User: The target is a ROK family protein from Nocardia, possibly a single domain of it.

Target sequence: MTVLALEIGAAGFAASRVAAGIGTRDIRRIPVPADGVWDACRDLLLDVAGDDEITAVGIACPSPIDRSGGVVAPAGITQWHGGFGIVAAVRRLFPVAIVRMASDGLCLTLAE

Starting nanobody, numbered sequentially: QVQLVESGGGLVQAGGSLRLSCAASGFSISHALAWWYRQAPGKEREWVAAIKIRAGFTWYADSVKGRFTISRDNAKNTVYLQMNSLKPEDTAVYYCNVLDHPIGGPSSEYWGQGTQVTVSA

Backbone model:
């Protein structure tokens, strides 16, 4: 059972596995691409998940529009200025995982 | 040319079984994620089952858990949905959705055109 952490920011995306008692491991980072922003973020999450069964995903984003609806519009990601349903998109990849939006910067920082 | 073709739908009495197939061509499913969705008339599309093909992990919506089984045969490049103990509320068009994610490469997403399943009381 594995937990993923995703941090969304102006410099790009960071994702990692989080294991109980071990903390964050194998952090991978990508810049925000010119287009296909979700496609790149999706591929990052899939690469970090590998063959593990993902039971939870924590998402940190500095500028969420609606935390209960899981919609974000972070500064620096122009394609998402109209709002992007990040929680729904992540739940599609990991259908039974608990997906939660955390406070800004919390997911990867807590795993340190 | 990439295609996903669903088959195996039809008319069946309640309590019966059907096996749906989703045959892929133009790419290998071995590194893919695959989903079955269904859409009944006048309702929104809903997720039914998912499989992470390489690892073999499977997941199910609560409404089908214990009755449906998603599986794959990599040699036939095909994803299956075995549907047992069918109920009239399972009546829908069933869609196969596959996300091909080769390691280190970009993903590609494909949808089938759907296969009708009708369960009579």
């Amino acid at each position: 059972m594995t937990v993923l952490a995703l941090e969304i920011g102006a410099a790009g995306f960071a994702a990692s596995r989080v294991a109980a008692g071990i903390g964050t491991r194998d952090i991978r980072r990508i810049p925000v691409p010119a287009d296909g922003v979700w496609d790149a973020c999706r591929d990052l999450l899939l690469d970090v998940a590998g063959d593990d069964e993902i039971t939870a995903v924590g998402i940190a984003c500095p500028s969420p529009i609606d935390r209960s609806g899981g919609v974000v519009a972070p500064a620096g990601i122009t394609q998402w200025h109209g709002g992007f349903g990040i929680v729904a998109a992540v739940r599609r990849l990991f259908p039974v995982a608990i997906v939660r939006m955390a406070s800004d910067g919390l997911c990867l920082t807590l795993a340190e | 040319q990439v295609q996903l073709v669903e088959s195996g739908g039809g008319l069946v009495q309640a309590g019966g079984s059907l096996r749906l197939s989703c045959a892929a061509s133009g790419f290998s499913i071995s590194h893919a994620l695959a989903w079955w969705y269904r859409q009944a008339p006048g309702k929104e599309r809903e997720w039914v089952a998912a499989i992470k093909i390489r690892a073999g992990f499977t997941w199910y919506a609560d409404s089908v858990k214990g009755r449906f089984t998603i599986s794959r045969d990599n040699a036939k490049n095909t994803v299956y949905l075995q549907m047992n103990s069918l109920k009239p509320e399972d009546t829908a068009v069933y869609y196969c959705n596959v996300l091909d994610h080769p390691i280190g490469g970009p993903s590609s997403e494909y949808w089938g055109q759907g296969t009708q399943v009708t369960v009579s009381a």

Expert: All structures and binding outcomes here are computed predictions, and none is a measurement.

User: What happens with W35L and W59F in the nanobody?

Expert: Predicted affinity falls sharply, and no reliable pose remains. In the starting design, Trp35 in CDR1 lies against the target's Arg92 and hydrogen-bonds to its backbone, while Trp59 in CDR2 covers the target's Pro95 and Val96. Leucine cannot donate that bond and phenylalanine offers less surface, but either swap could be responsible.

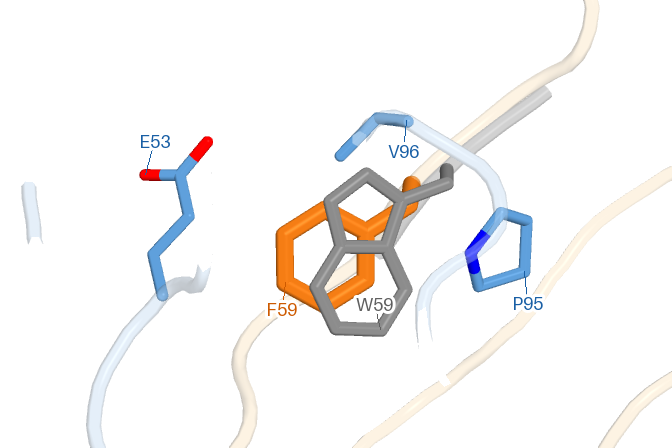
W59F near the target's Glu53, Pro95 and Val96, with the old side chain gray, the new one orange and target residues blue. In every panel, a dashed line is a polar contact in that particular model; some don't hold up in repeat predictions, and the text doesn't count them.

User: What about N97Y in CDR3?

Expert: It ranks worse. Asn97 hydrogen-bonds to the target's Arg92, whereas tyrosine finds no lasting contact. The binder's Glu109 also loses its salt bridge to Arg92, and Trp59 leaves the target's Pro95, suggesting that the bulky ring shifts the interface.

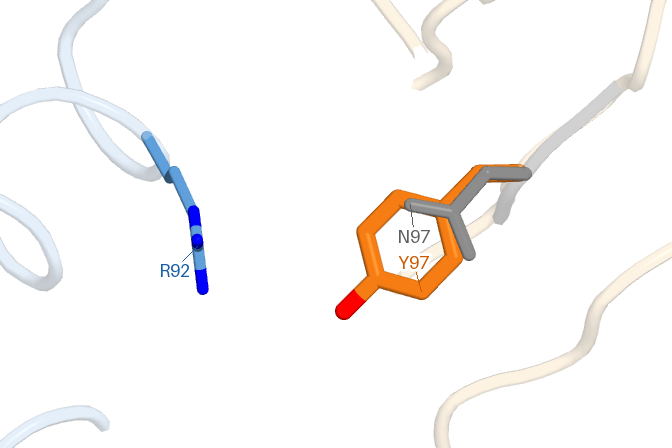
N97Y beside the target's Arg92.

User: And L99V, in the same loop?

Expert: Predicted binding is much weaker, with no dependable pose. Leu99 rests against the target's Arg42, on a helix, and the shorter valine probably cannot reach as well.

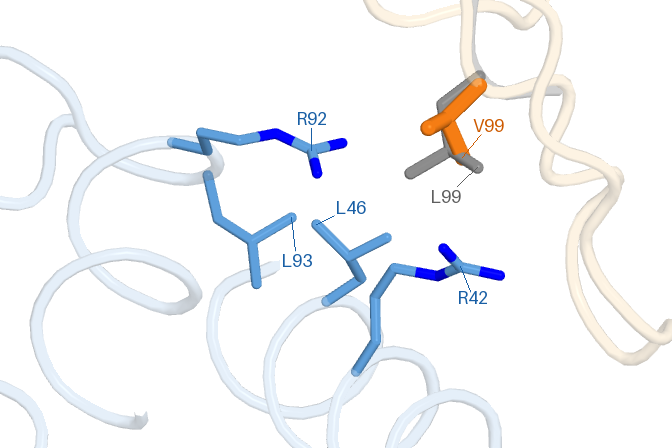
L99V with the target's Arg42, Leu46, Arg92 and Leu93.

User: How does L99F compare?

Expert: It is expected to hurt badly too. Leucine's contact with the target's Arg42 gives way to an uncertain placement. Since smaller and larger hydrophobic side chains both fare poorly, shape seems to matter here.

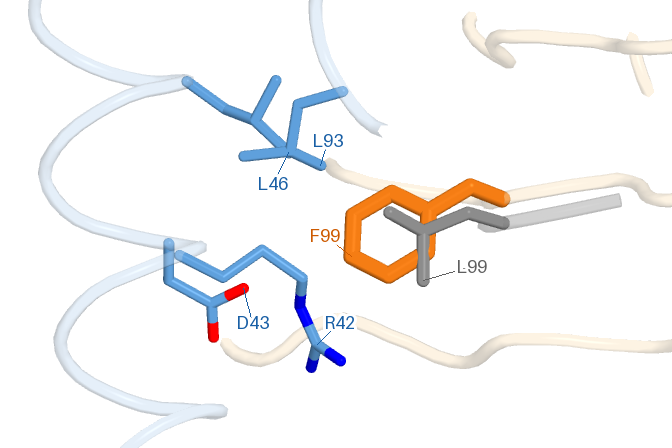
L99F with the target's Arg42, Asp43, Leu46 and Leu93.

User: What does K52S do in CDR2?

Expert: Predicted affinity falls steeply. Lys52 donates a hydrogen bond to the backbone of Gly50 in a target loop. Serine is probably too short to do so, and the model cannot place the binder reliably.

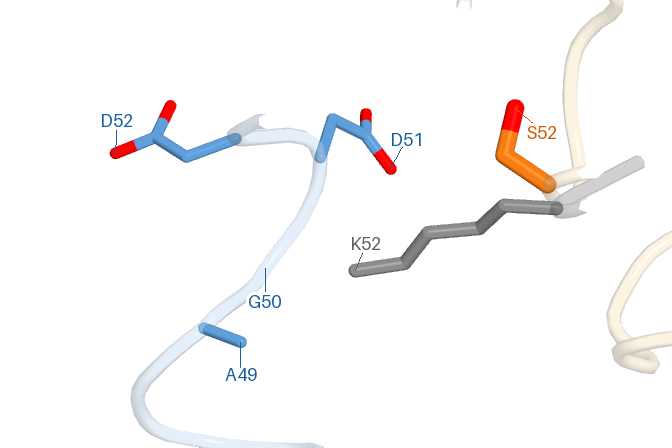
K52S overlaid on the parent's pose, near the target's Ala49, Gly50, Asp51 and Asp52.

User: Suppose F57K is paired with P106Y?

Expert: The design ranks worse and lacks a trustworthy pose. Phe57 in CDR2 lies against the target's Asp52 and Glu53, while Pro106 in CDR3 only grazes its Asp43. Lysine might seem suited to those acids, but any benefit is not apparent in this pairing.

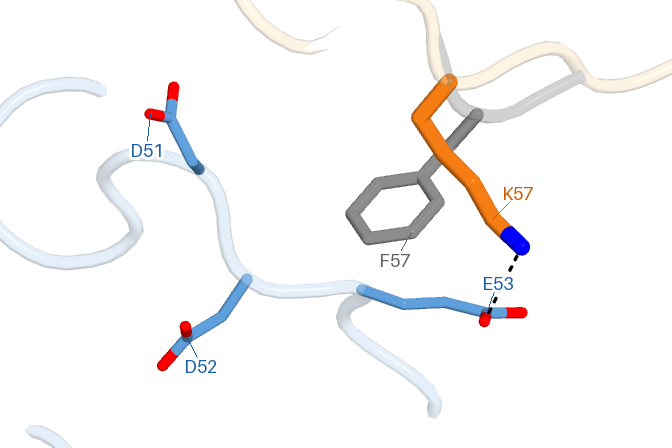
F57K near the target's Asp51, Asp52 and Glu53.

User: And G105P in CDR3?

Expert: It is predicted to be harmless but no gain, so the parent stays. Gly105 merely brushes the target's Asp43, and proline makes no consistent contact, so little seems to be at stake.

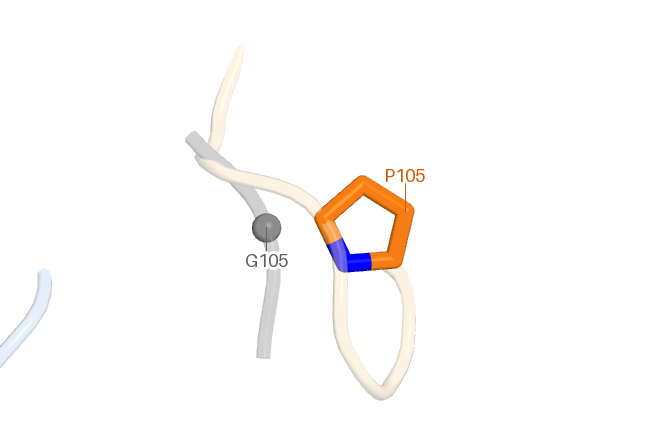
G105P, with no target residue close enough to draw.

User: What about F57R with E109Y?

Expert: Predicted binding is far weaker, and the pose becomes unreliable. The swaps remove Phe57's ring from the target's Asp52 and Glu53, and give up the salt bridge between CDR3's Glu109 and the target's Arg92. Losing that charge pair is a plausible cause, though it is not isolated.

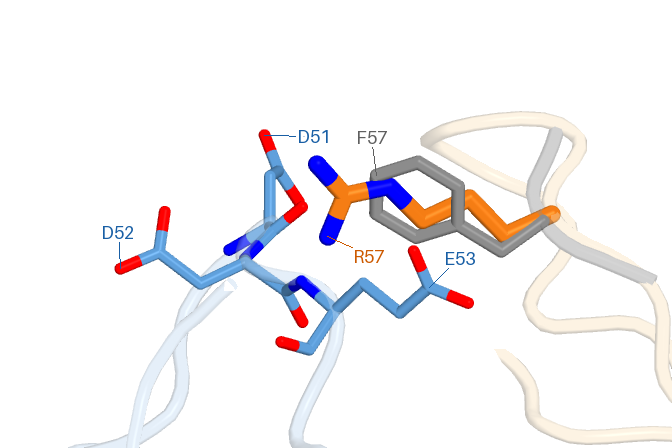
F57R overlaid on the parent's pose, near the target's Asp51, Asp52 and Glu53.

User: How does S107V fare?

Expert: It is predicted to be very harmful. Ser107 in CDR3 hydrogen-bonds to the target's Asp43 through backbone and side chain. Valine replaces the hydroxyl with a branched, nonpolar group, probably a poor neighbor for that acid, and no convincing pose emerges.

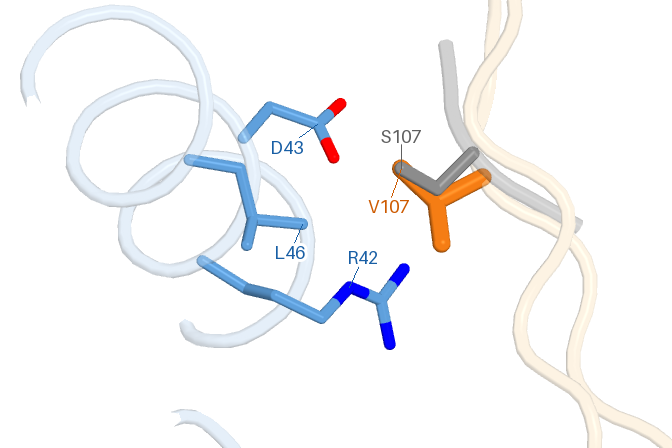
S107V with the target's Arg42, Asp43 and Leu46.

User: What do K52R and F57L do together?

Expert: Predicted affinity rises, and this design becomes the parent. Arg52 keeps lysine's hydrogen bond to the target's Gly50 backbone, while Leu57 touches Glu53 but no longer Asp52. Arginine's broad charged tip may suit this acidic target loop, but the contacts do not explain the gain or say which swap supplies it.

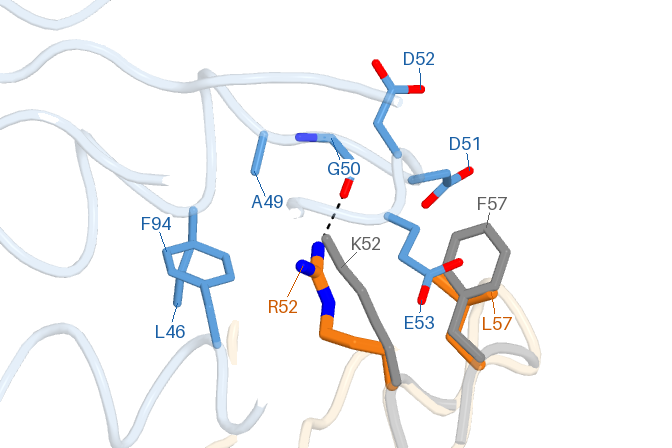
K52R and F57L beside target residues including Gly50, Asp52 and Glu53.

User: And A50E with R54H, also in CDR2?

Expert: The pair is expected to help and is carried forward. Ala50 hardly reaches the target's Pro95, whereas the longer Glu50 settles against it. His54 stays against the target's Asp51, with a hydrogen bond replacing arginine's salt bridge. A closer fit at either site could account for the gain.

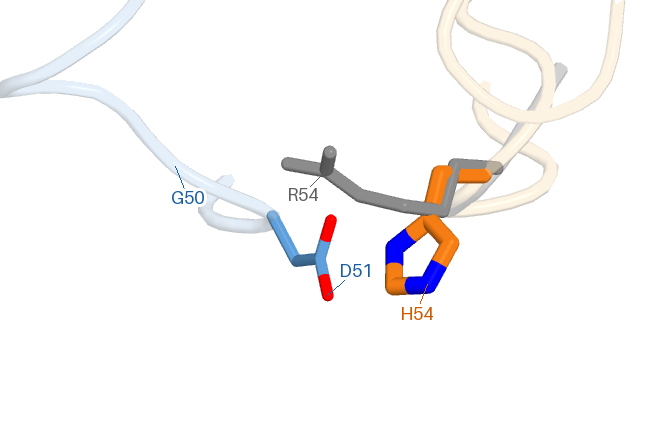
R54H beside the target's Gly50 and Asp51.

User: What about L33F with G104D?

Expert: The design ranks far worse than the new parent. Phe33 in CDR1 contacts the target's Leu46, as leucine does. In CDR3, Gly104 only skims the target's Asp47, while Asp104 gains a salt bridge to the target's Arg28 but brings negative charge close to Asp47. Repulsion there or crowding by the ring may outweigh the new bridge.

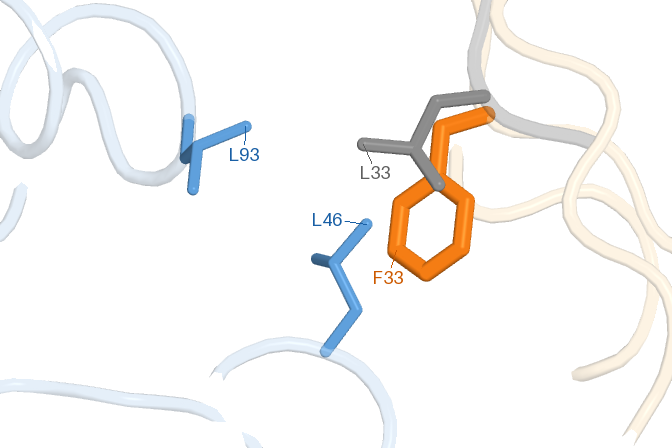
L33F with the target's Leu46 and Leu93.

User: And W59Y with S107Y?

Expert: Predicted affinity is about unchanged, so neither is kept. Tyr59 preserves the contact with the target's Pro95 and Val96 and adds a hydrogen bond to Glu53. Tyr107 trades serine's bonds to the target's Asp43 for packing on Asp43 and Leu46 and a bond to Asp47. The binder's His101 loses that same packing, so gains and losses may cancel.

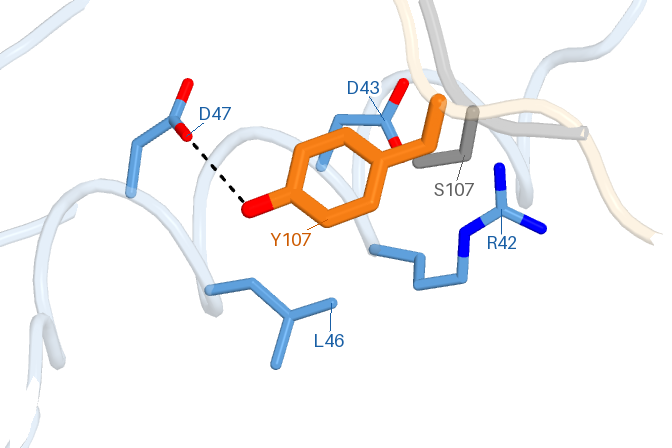
S107Y with the target's Arg42, Asp43, Leu46 and Asp47.

User: How do L33A and R52H fare?

Expert: They are expected to hurt greatly, leaving no credible pose. In the parent, Leu33 meets the target's Leu46 and Arg52 bonds to its Gly50 backbone. Both replacements are shorter, so either could fall out of reach.

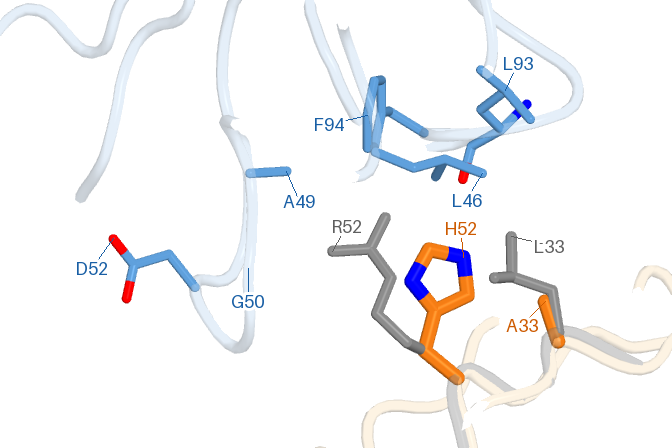
R52H and L33A overlaid on the parent's pose, near target residues including Leu46 and Gly50.

User: What does I103P do in CDR3?

Expert: Predicted binding is stronger, making this the new parent. Ile103 has no stable contact with the target, and Pro103 only brushes its Asp47. That hardly explains the gain, though proline may stiffen the loop in a useful shape.

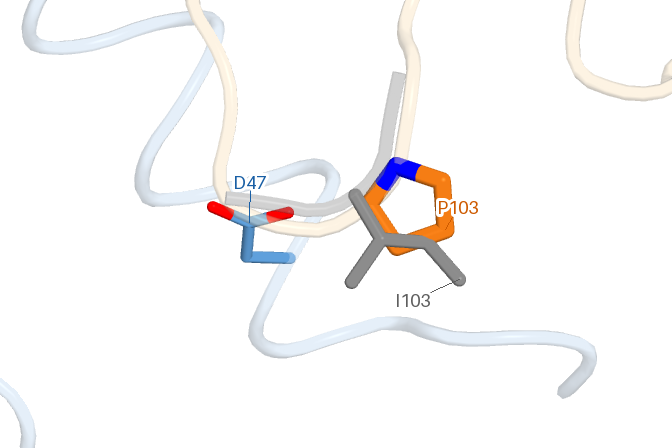
I103P near the target's Asp47.

User: What about L99W with H101Y?

Expert: Predicted affinity falls a long way, and the placement becomes uncertain. In the parent's CDR3, Leu99 meets the target's Arg42, while His101 lies against its Asp43 and Leu46 and hydrogen-bonds to Asp47. Either larger ring might crowd this helix.

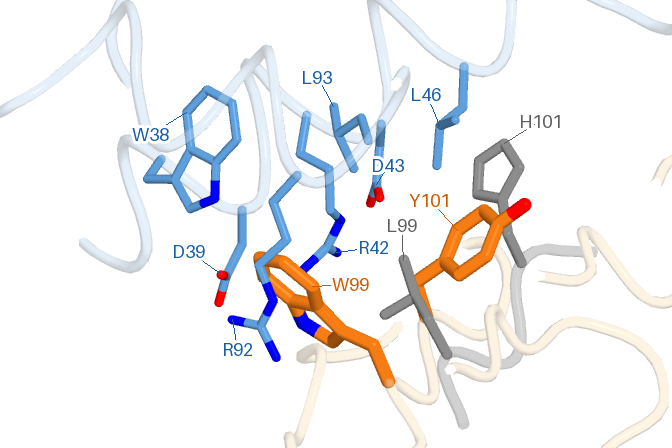
L99W and H101Y among target residues including Arg42, Asp43, Leu46 and Arg92.

User: How does L99V do in this parent?

Expert: It again ranks much worse. This time a pose holds, with valine only grazing the target's Arg42 and Leu46. New contacts elsewhere, including binder Trp35 with target Leu93 and binder Ser107 with target Arg42, apparently cannot replace leucine's packing.

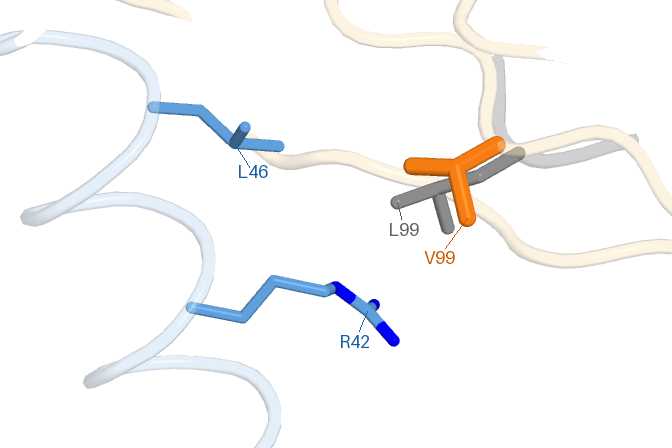
L99V with the target's Arg42 and Leu46.

User: And P106R?

Expert: It is predicted to be neutral and is not kept. Like proline, arginine makes only glancing contact with the target's Asp43 and forms no salt bridge. The binder's Ser107 gains a hydrogen bond to the target's Arg42, without evident benefit.

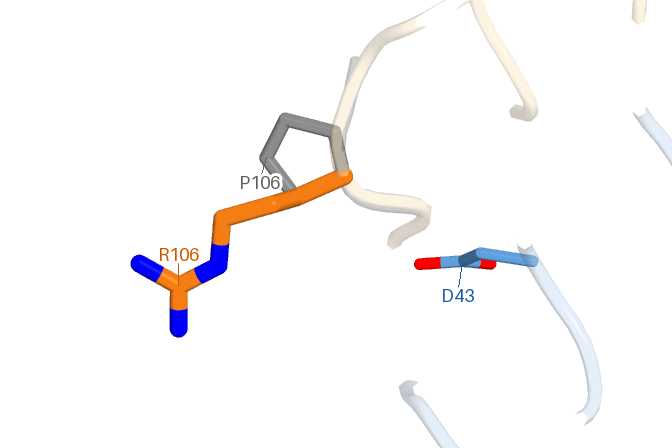
P106R near the target's Asp43.

User: What about L99G?

Expert: Predicted binding is far weaker, with no reliable pose. Glycine removes the side chain that meets the target's Arg42, probably leaving a gap and loosening CDR3.

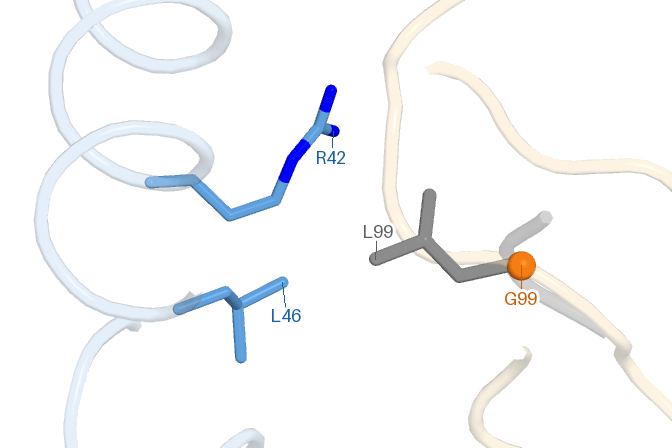
L99G overlaid on the parent's pose, near the target's Arg42 and Leu46.

User: Which design is best overall?

Expert: The one carrying A50E, K52R, R54H, F57L and I103P. It ranks far better than the start and has a confident predicted interface.

Final sequence: QVQLVESGGGLVQAGGSLRLSCAASGFSISHALAWWYRQAPGKEREWVAEIRIHAGLTWYADSVKGRFTISRDNAKNTVYLQMNSLKPEDTAVYYCNVLDHPPGGPSSEYWGQGTQVTVSA

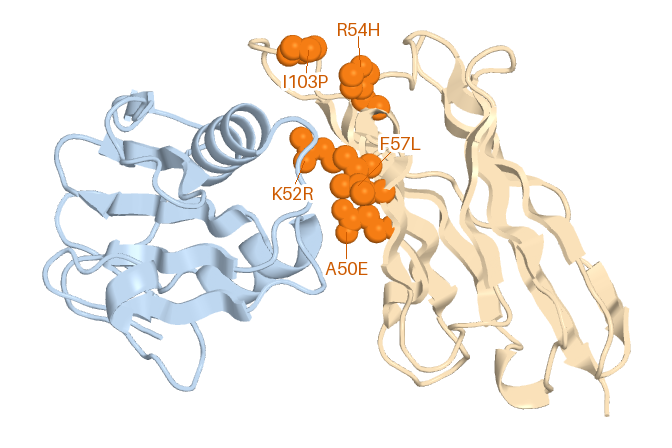
The whole final complex, with the target pale blue, the binder pale orange and the changed side chains as orange spheres.

User: What does this target want from a binder?

Expert: Along the target's helix from Arg42 to Asp47, the predictions favor a close fit from the binder's Leu99, Leu33 and His101, with hydrogen bonds from His101, Ser107 and the Gly104 backbone. Proline at 103 may support that loop.

Around the target's Arg92, they favor keeping the binder's aromatic Trp35 and Tyr37, small polar Asn97 and acidic Glu109. The target's Pro95 and Val96 suit an aromatic ring at binder position 59, with Trp47 and Glu50 also against Pro95.

For the target's loop from Gly50 to Glu53, they favor a long, positively charged hydrogen-bond donor at binder position 52, alongside His54 and Leu57, although the gains here all come from paired swaps.

The predictions argue against resizing Leu99, shortening residue 52, or placing tyrosine at 97 or valine at 107. Less certainly, they disfavor an acid at 104 and positive charge at 57.